# Substitutions in a minibinder against a Paracoccaceae N-acetyltransferase domain-containing protein

The target was an N-acetyltransferase domain-containing protein from Paracoccaceae.

Target sequence: MYLETERLVINNLSLNDLQFLTDLDSDPVVRKFIDGKVKNFDETRQYISENIDSYLQLGFGRYAVRSKEDLNPIGICGFLMENYGVDFGYRFSQSAWGRGIAKEAANSVIKYGCDQLKLKKIVGIVLPDNIASEKILISSGFTFVSMDEVWGKTIKKYEIKN

Starting binder sequence: QSYLDEYDHLFTPELAELIKQGIKLLKKNNLEFEDEADRARYRELLEKQIAEFDELLADPDVSEADKAIYRRFRKRAKEMLASV

The two are predicted to dock like this:
């Protein structure tokens, strides 16, 4: 896949992105809004390998988000199959925060999921304290469904029906 | 999708078609199969995929590197079958 926005290039995550994603997922501030668990190099390699398997078997996965200026990765955004459905999620390096980058990426990737992938329903979950991520889901067209428990944590569940 | 060409050798025409058909049903239904015919067809496609992986894993001409990939594919197909 390939998407281009005002500031971003979005394409397949590959093992060439391993060091970037290791750096991203070793940051406890980044992981705080996911599950609170940092990842090492070997765990990150496993994650990328499973994400490539998802591309091959399911036709979707998480994608690399790159700065258009230098094509260096600054985050990931996309879809994973979870037991509750097709999950939309993202995370970005702290240097990208507060610049509207997550919203720009989310809008483009959600449109791709609906229009190109033809996904009928997409789920987004957020921790109750993650107001910024919740606002991005709402601005991307998600609507609130319920409070649920995932991985032993209370979460807000949002959905898009296409 | 050809952007993952380095993996093309993993897919016989039969296996590729089974996966393609499964992907269509999954996207249409997002694992919430209200249509029982779609659910039954998707389960059948997964069972056929698993059978193809079993044959590939038993084939002495398939490399150990490729077998490792087929084991991951088979595991995912079984997990999806259990959830549907």
């Amino acid at each position: 896949m390939y998407l281009e926005t005002e500031r971003l290039v979005i394409n397949n995550l590959s093992l060439n992105d391993l060091q970037f994603l290791t750096d991203l997922d070793s940051d406890p501030v980044v992981r705080k809004f996911i599950d609170g668990k940092v990842k090492n190099f070997d765990e990150t390699r496993q994650y990328i390998s499973e994400n490539i398997d998802s591309y091959l078997q399911l036709g979707f996965g998480r994608y690399a988000v790159r700065s258009k200026e230098d094509l260096n990765p600054i985050g990931i955004c996309g879809f994973l199959m979870e037991n509750y459905g097709v999950d939309f999620g993202y995370r970005f390096s702290q240097s990208a925060w507060g610049r509207g980058i997550a919203k720009e990426a989310a809008n483009s990737v959600i449109k791709y999921g609906c229009d190109q992938l033809k996904l009928k329903k997409i789920v987004g979950i957020v921790l109750p304290d993650n107001i910024a991520s919740e606002k991005i889901l709402i601005s991307s067209g998600f609507t609130f469904v319920s409070m649920d428990e995932v991985w032993g944590k209370t979460i807000k569940k949002y959905e898009i029906k296409n | 999708q050809s952007y993952l060409d380095e993996y093309d050798h993993l897919f016989t025409p039969e296996l590729a078609e089974l996966i393609k058909q499964g992907i269509k049903l999954l996207k249409k239904n997002n694992l919430e199969f209200e249509d029982e015919a779609d659910r039954a067809r998707y389960r059948e496609l997964l069972e056929k995929q698993i059978a193809e992986f079993d044959e590939l894993l038993a084939d002495p001409d398939v490399s150990e590197a490729d077998k490792a990939i087929y084991r991951r594919f088979r595991k995912r197909a079984k997990e999806m079958l259990a959830s549907v």

All structures and changes in binding were computed, not measured.

## 1. F11→Y and R76→N

The predicted affinity of this mutant came out far behind that of the current lead, the starting binder. Binder F11 had rested against target L56, while R76 in helix 4 had hydrogen-bonded to the target E50 backbone and lain along S54, Q57 and L58. The mutant could not be placed reliably. Asparagine may lack the reach of arginine, or the tyrosine hydroxyl may suit leucine poorly.

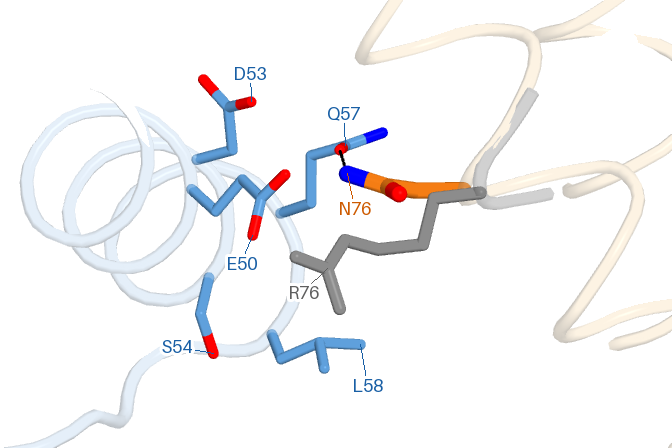
R76→N beside target E50, S54, Q57 and L58, with the old side chain gray, the new one orange and target residues blue. Each close-up shows one of several predicted models, with close polar atoms joined by dashes; the description keeps to bonds found in a majority of the models.

## 2. I23→A, K27→R and F73→R

After these edits, the binder was predicted to hold the target far more loosely than the current lead did. Binder I23 in helix 2 had covered target Q57 and L58, K27 had met L117, and F73 in helix 4 had spanned D53, L56 and Q57. No dependable complex emerged, plausibly because nonpolar surface was lost at positions 23 and 73.

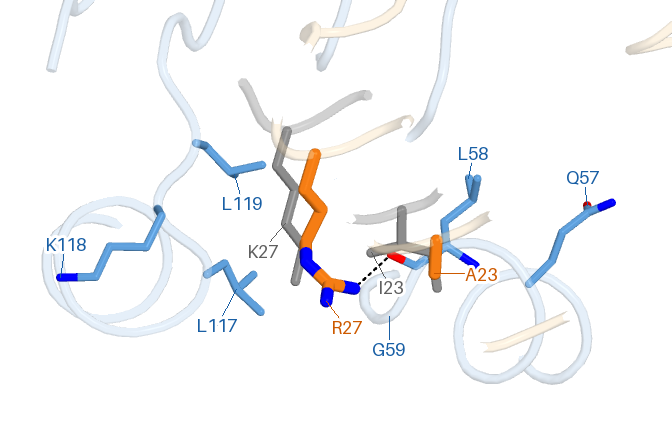
K27→R and I23→A near target Q57, L58 and L117.

## 3. K27→M and E32→M

Recognition of the target was expected to deteriorate sharply with this pair. Binder K27 had touched target L117 and shared a backbone hydrogen bond with K120, and loop residue E32 had formed a salt bridge with target K121. Methionine cannot supply that charge pairing, which may have mattered, although the mutant's position was too uncertain to tell.

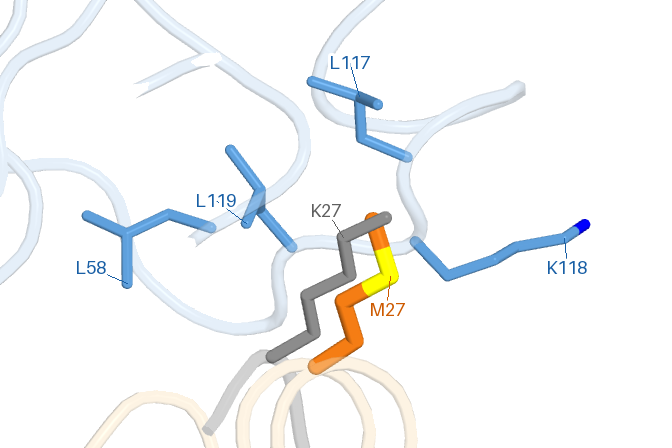
K27→M near target L58, L117 and L119.

## 4. Y3→Q, Y7→I and M80→N

Predicted binding with these edits worsened greatly. In binder helix 1, Y3 had contacted target N12 and Y7 had covered I52 and L56, while M80 in helix 4 had met L58 and M81. The binding mode became indeterminate. A smaller residue at 7 and a polar one at 80 could both have left hydrophobic target surface uncovered.

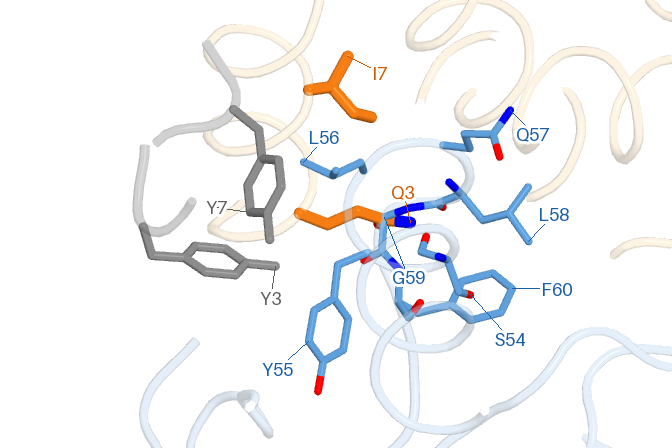
Y3→Q and Y7→I, overlaid on the earlier design's pose, with target Y55, L56 and Q57.

## 5. K27→Y, E32→D and R76→Q

The binder with these edits badly underperformed the current lead in the predictions, and had no trustworthy placement. Aspartate kept the charge of binder E32 but had less reach toward target K121. Glutamine removed the charge of R76 near target E50, and tyrosine put a rigid ring where K27 had met target L117. Any of these could have been responsible.

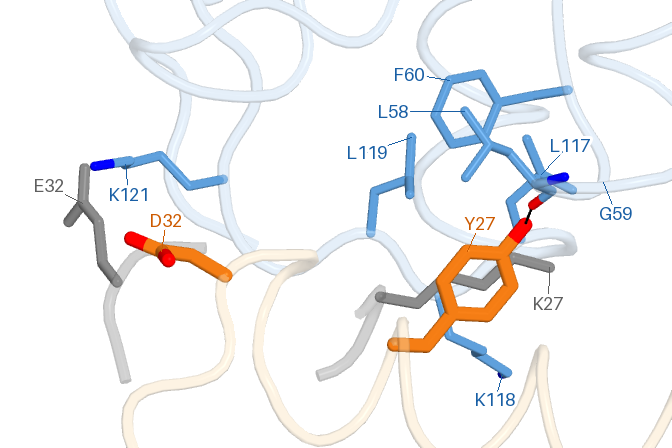
K27→Y and E32→D near target L117, L119 and K121.

## 6. K28→A and R76→Y

This mutant was expected to bind far less avidly than the current lead. Binder K28 had only grazed target K120, whereas R76 had run along the target helix from E50 to L58. With no credible complex to inspect, suspicion fell mainly on R76, since a stiff aromatic ring is a poor copy of a long, flexible cation.

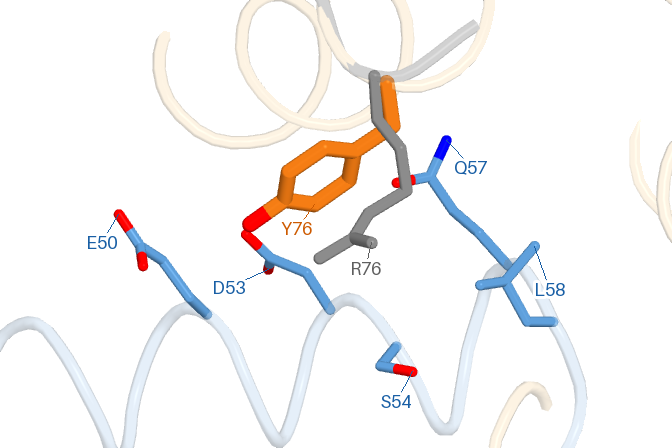
R76→Y, overlaid on the earlier design's pose, with target E50, S54, Q57 and L58.

## 7. L4→F and R72→M

Set against the current lead, this mutant's computed affinity fell far behind. Binder L4 had sat against target Y55 and L56, and R72 in helix 4 had formed a salt bridge with target D53. The new orientation was unresolved. Methionine could not pair with the aspartate, and phenylalanine may have been too bulky at position 4.

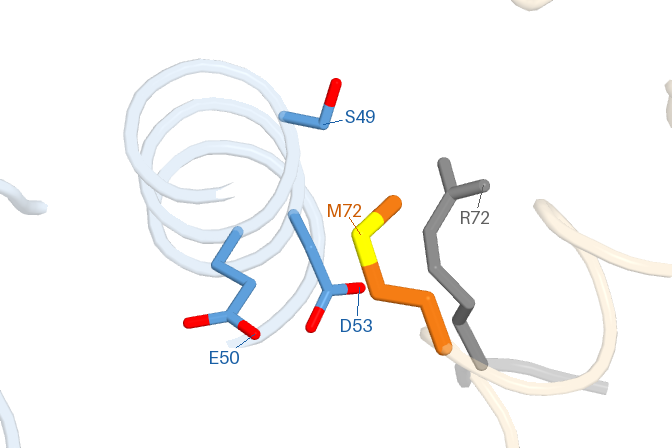
R72→M near target S49, E50 and D53.

## 8. Q1→T, L4→Q and F73→S

With these edits, the modelled hold on the target was much looser than that of the current lead. Binder Q1 had made no lasting contact, but L4 and F73 had both bordered target L56. Polar replacements probably stripped hydrophobic cover from that leucine, though no well-defined complex was available to confirm it.

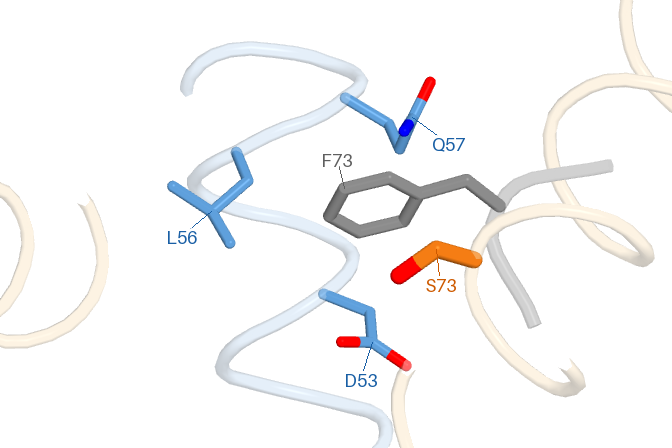
F73→S beside target D53, L56 and Q57.

## 9. K27→Q and F73→L

Recognition was predicted to improve with this pair, and the mutant became the current lead. Binder Q27 still met target L117, although the backbone bond to K120 disappeared. L73 gave up target L56 but retained D53 and Q57, including the backbone hydrogen bond to Q57.

Contacts were lost rather than gained, so they did not explain the result. Glutamine may have eased repulsion near target K118 and K120, but neutral methionine and tyrosine had not rescued earlier mutants.

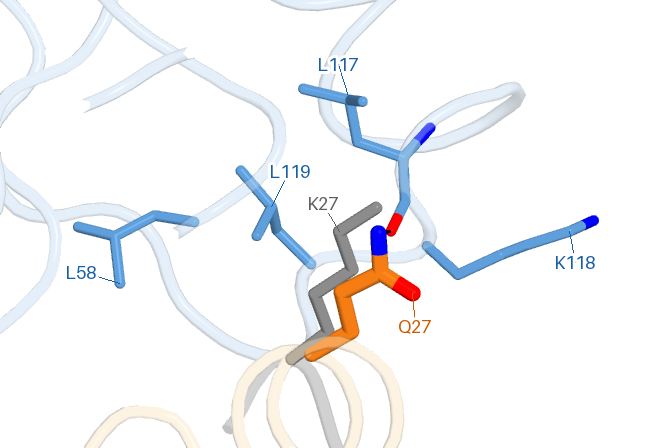
K27→Q near target L58, L117, K118 and L119.

## 10. L26→F, M80→F and S83→A

Computed binding improved with these edits, and all were carried forward. In binder helix 2, F26 kept the leucine's contacts with target L58 and M81 and also reached F60, suggesting that the larger ring filled this hydrophobic patch better. F80 met target L58 as methionine had, and position 83 stayed out of contact. Binder Q27 gained a hydrogen bond to the target L58 backbone and contact with L119, while some helix 1 contacts lapsed.

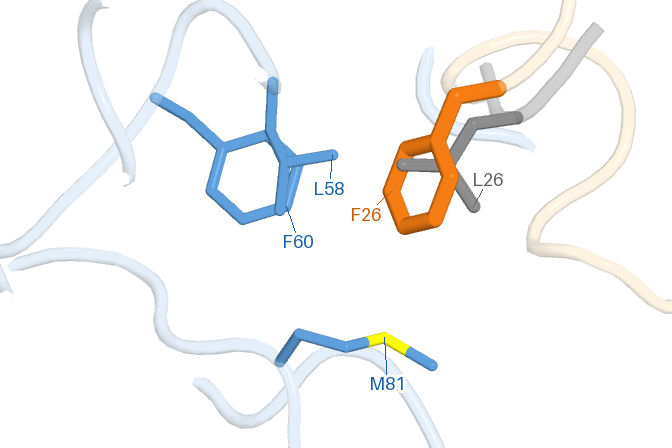
L26→F against target L58, F60 and M81.

## 11. N30→Y, R72→D and R76→E

This mutant was predicted to underperform the current lead by a wide margin. Binder loop residue N30 had skimmed target V86 and K121, R72 had paired with target D53, and R76 had hydrogen-bonded to Q57. No reliable arrangement was found. The charge reversals put carboxylates near acidic target D53 and E50, making repulsion a likely contributor.

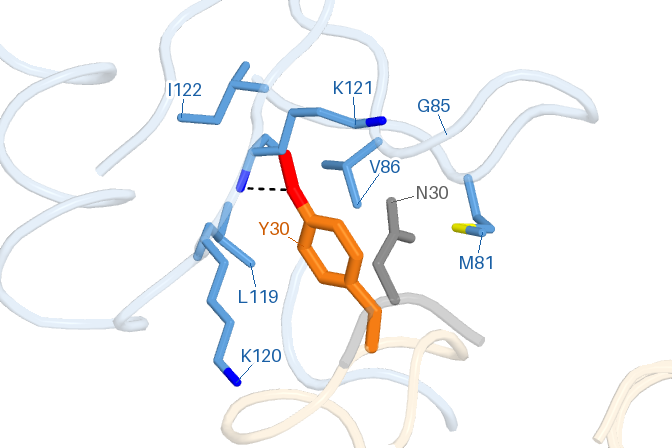
N30→Y near target M81, G85, V86 and K121.

## 12. L4→M and A77→S

The mutant was expected to bind far more avidly than the current lead, and replaced it. Binder A77 in helix 4 had only brushed target Q57, whereas S77 hydrogen-bonded to it. M4 lightly touched target N12 as well as L56, and binder R76 regained contact with target L58. A small hydroxyl satisfying the glutamine amide was an attractive explanation, but neither edit was tested alone.

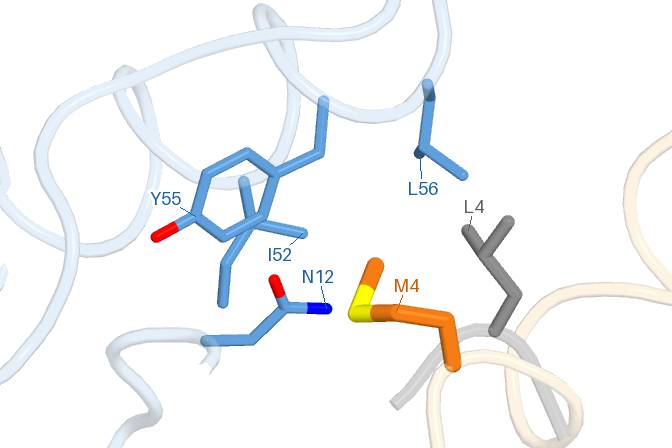
L4→M near target N12, I52, Y55 and L56.

## 13. Y3→I, E6→Q and A51→K

The predicted affinity of this mutant came out ahead, making it the current lead. Binder Y3 had by then lost any stable contact, whereas I3 rested against target S14. Positions 6 and 51 were out of contact before and after. Binder E34 gained a salt bridge with target K120, which, along with the new contact at 3, may have accounted for the gain.

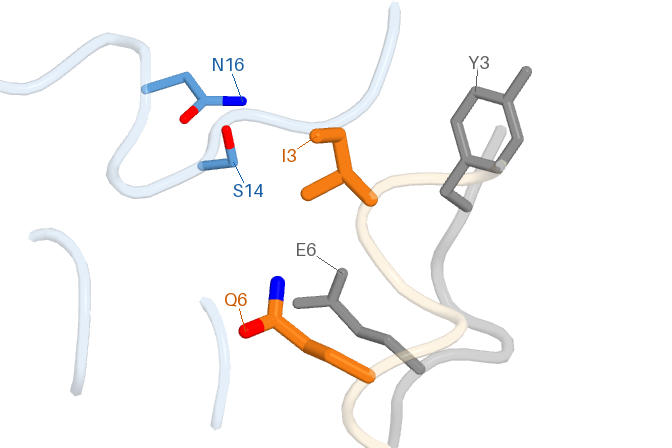
Y3→I and E6→Q near target S14 and N16.

## 14. N30→S and D66→T

After these edits, the binder was predicted to hold the target more loosely than the current lead did. Binder N30 had grazed target V86 and K121, while S30 grazed M81 and V86. Position 66 made no contact in either form. Binder F26 lost target V86 and R76 lost target L58, hinting at looser packing nearby.

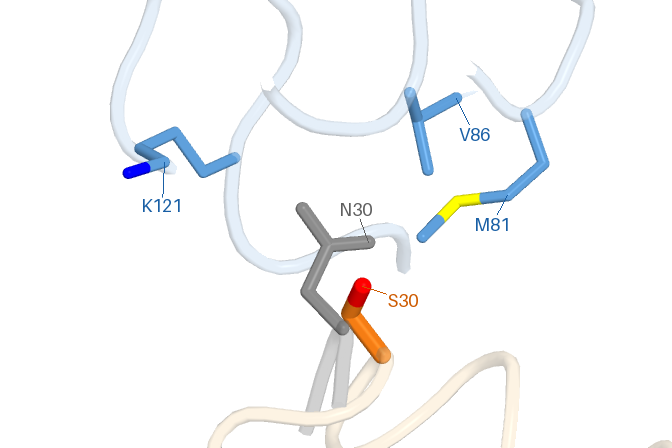
N30→S near target M81, V86 and K121.

## 15. N30→S and Y70→Q

Recognition was expected to deteriorate with this pair. Binder S30 kept the faint contacts with target V86 and K121, and position 70 remained out of contact. Helix 1 contacts rearranged, R76 gained a hydrogen bond to target Q57, and F26 again lost target V86. That repeated loss pointed toward the shared serine, without isolating it.

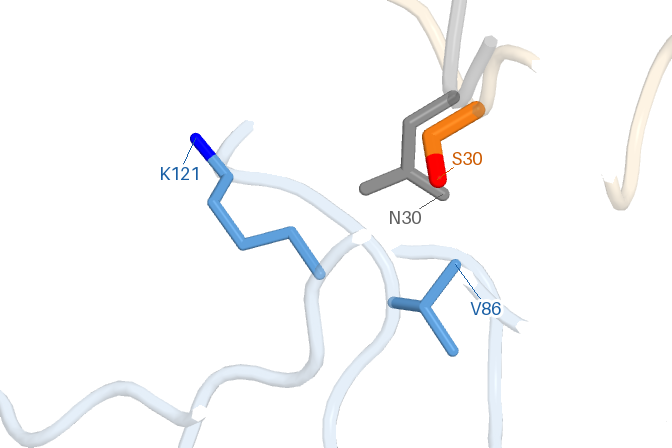
N30→S beside target V86 and K121.

## 16. M4→T, R72→K and L73→H

Modelled binding with these edits worsened markedly, and the complex became ill-defined. Binder M4 had lain against target Y55 and L56, R72 had paired with D53, and L73 had met D53 and Q57. Threonine and histidine made hydrophobic positions more polar. Lysine kept the charge at 72 but lacked the guanidinium group that suits a carboxylate, which may also have counted.

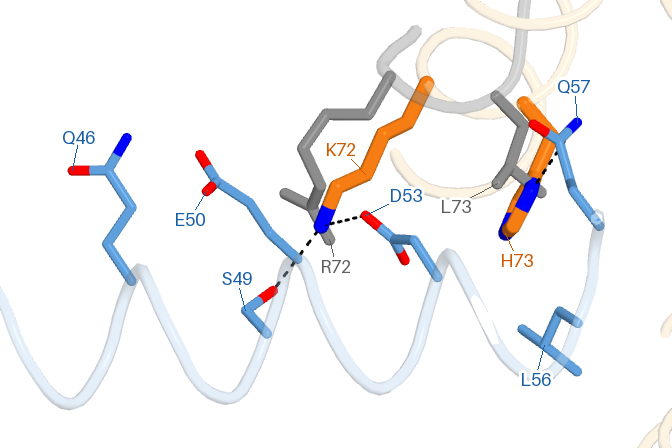
L73→H and R72→K near target D53, L56 and Q57.

## 17. F53→Y and V62→T

In the predictions, this mutant underperformed the current lead. Binder F53 in helix 3 had only brushed target Q57, and Y53 hydrogen-bonded to it, while position 62 stayed out of contact. However, binder L73 lost its backbone bond to target Q57, and Q27 lost the one it had regained with target K120. The new bond may therefore have come at the expense of existing ones.

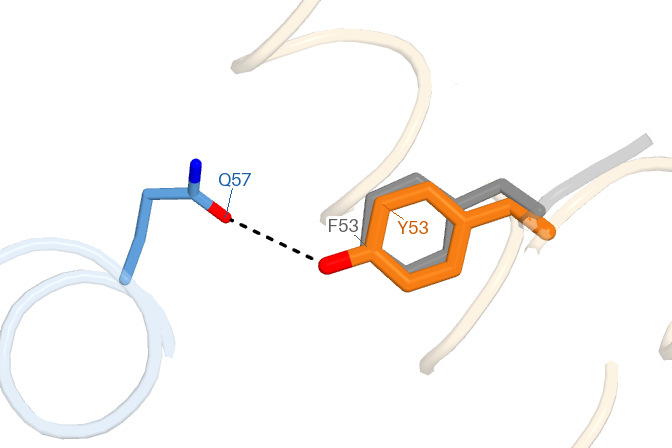
F53→Y beside target Q57.

## 18. K28→M and E34→L

This mutant was expected to bind far less avidly than the current lead. Binder M28 remained peripheral, skimming target K118 and K120, but L34 lost the glutamate's salt bridge with K120. Binder F33 gained contact with target K120 and K121, while I23, R76 and F80 each lost packing. The missing charge pair was a plausible cause, although both mutants altering K28 had fared badly.

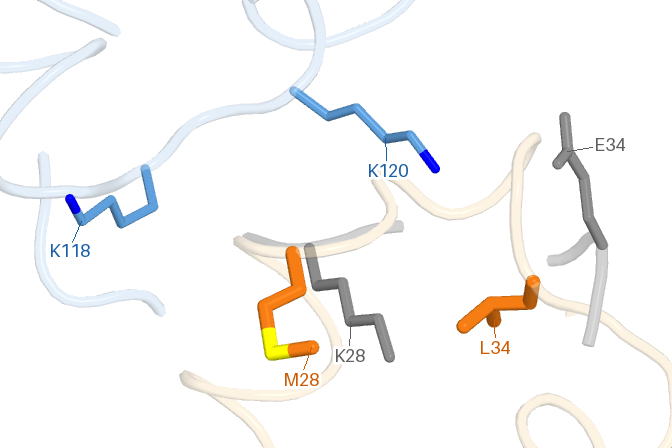
K28→M and E34→L near target K118 and K120.

## Final design and the target's preferences

The best design overall was mutant 13, which accumulated the edits of mutants 9, 10, 12 and 13. It was predicted to bind far better than the starting binder, with a confidently modelled interface.

Final binder sequence: QSIMDQYDHLFTPELAELIKQGIKLFQKNNLEFEDEADRARYRELLEKQIKEFDELLADPDVSEADKAIYRRLRKRSKEFLAAV

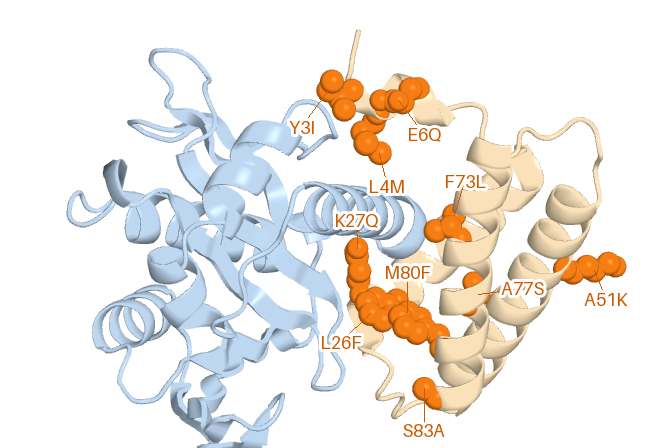
The final complex, with the target pale blue, the binder pale orange and side chains that differ from the start as orange spheres.

The predictions favored hydrophobic cover over the target helix and its neighbors: binder M4, Y7 and F11 around target L56, I19, I23 and L73 around Q57, and aromatic F26 and F80 over L58 and M81. They also favored a small hydroxyl at binder 77 for target Q57, and glutamine at 27 by the target L58 backbone. Charges were best kept complementary, with binder R72 facing target D53, and binder E32 and E34 facing target K121 and K120.

The predictions disfavored mutants that replaced binder R72, R76, K28, N30 or those glutamates, or that put polar residues at 4, 73 or 80. Because edits always came in combination, each of these preferences remained an inference.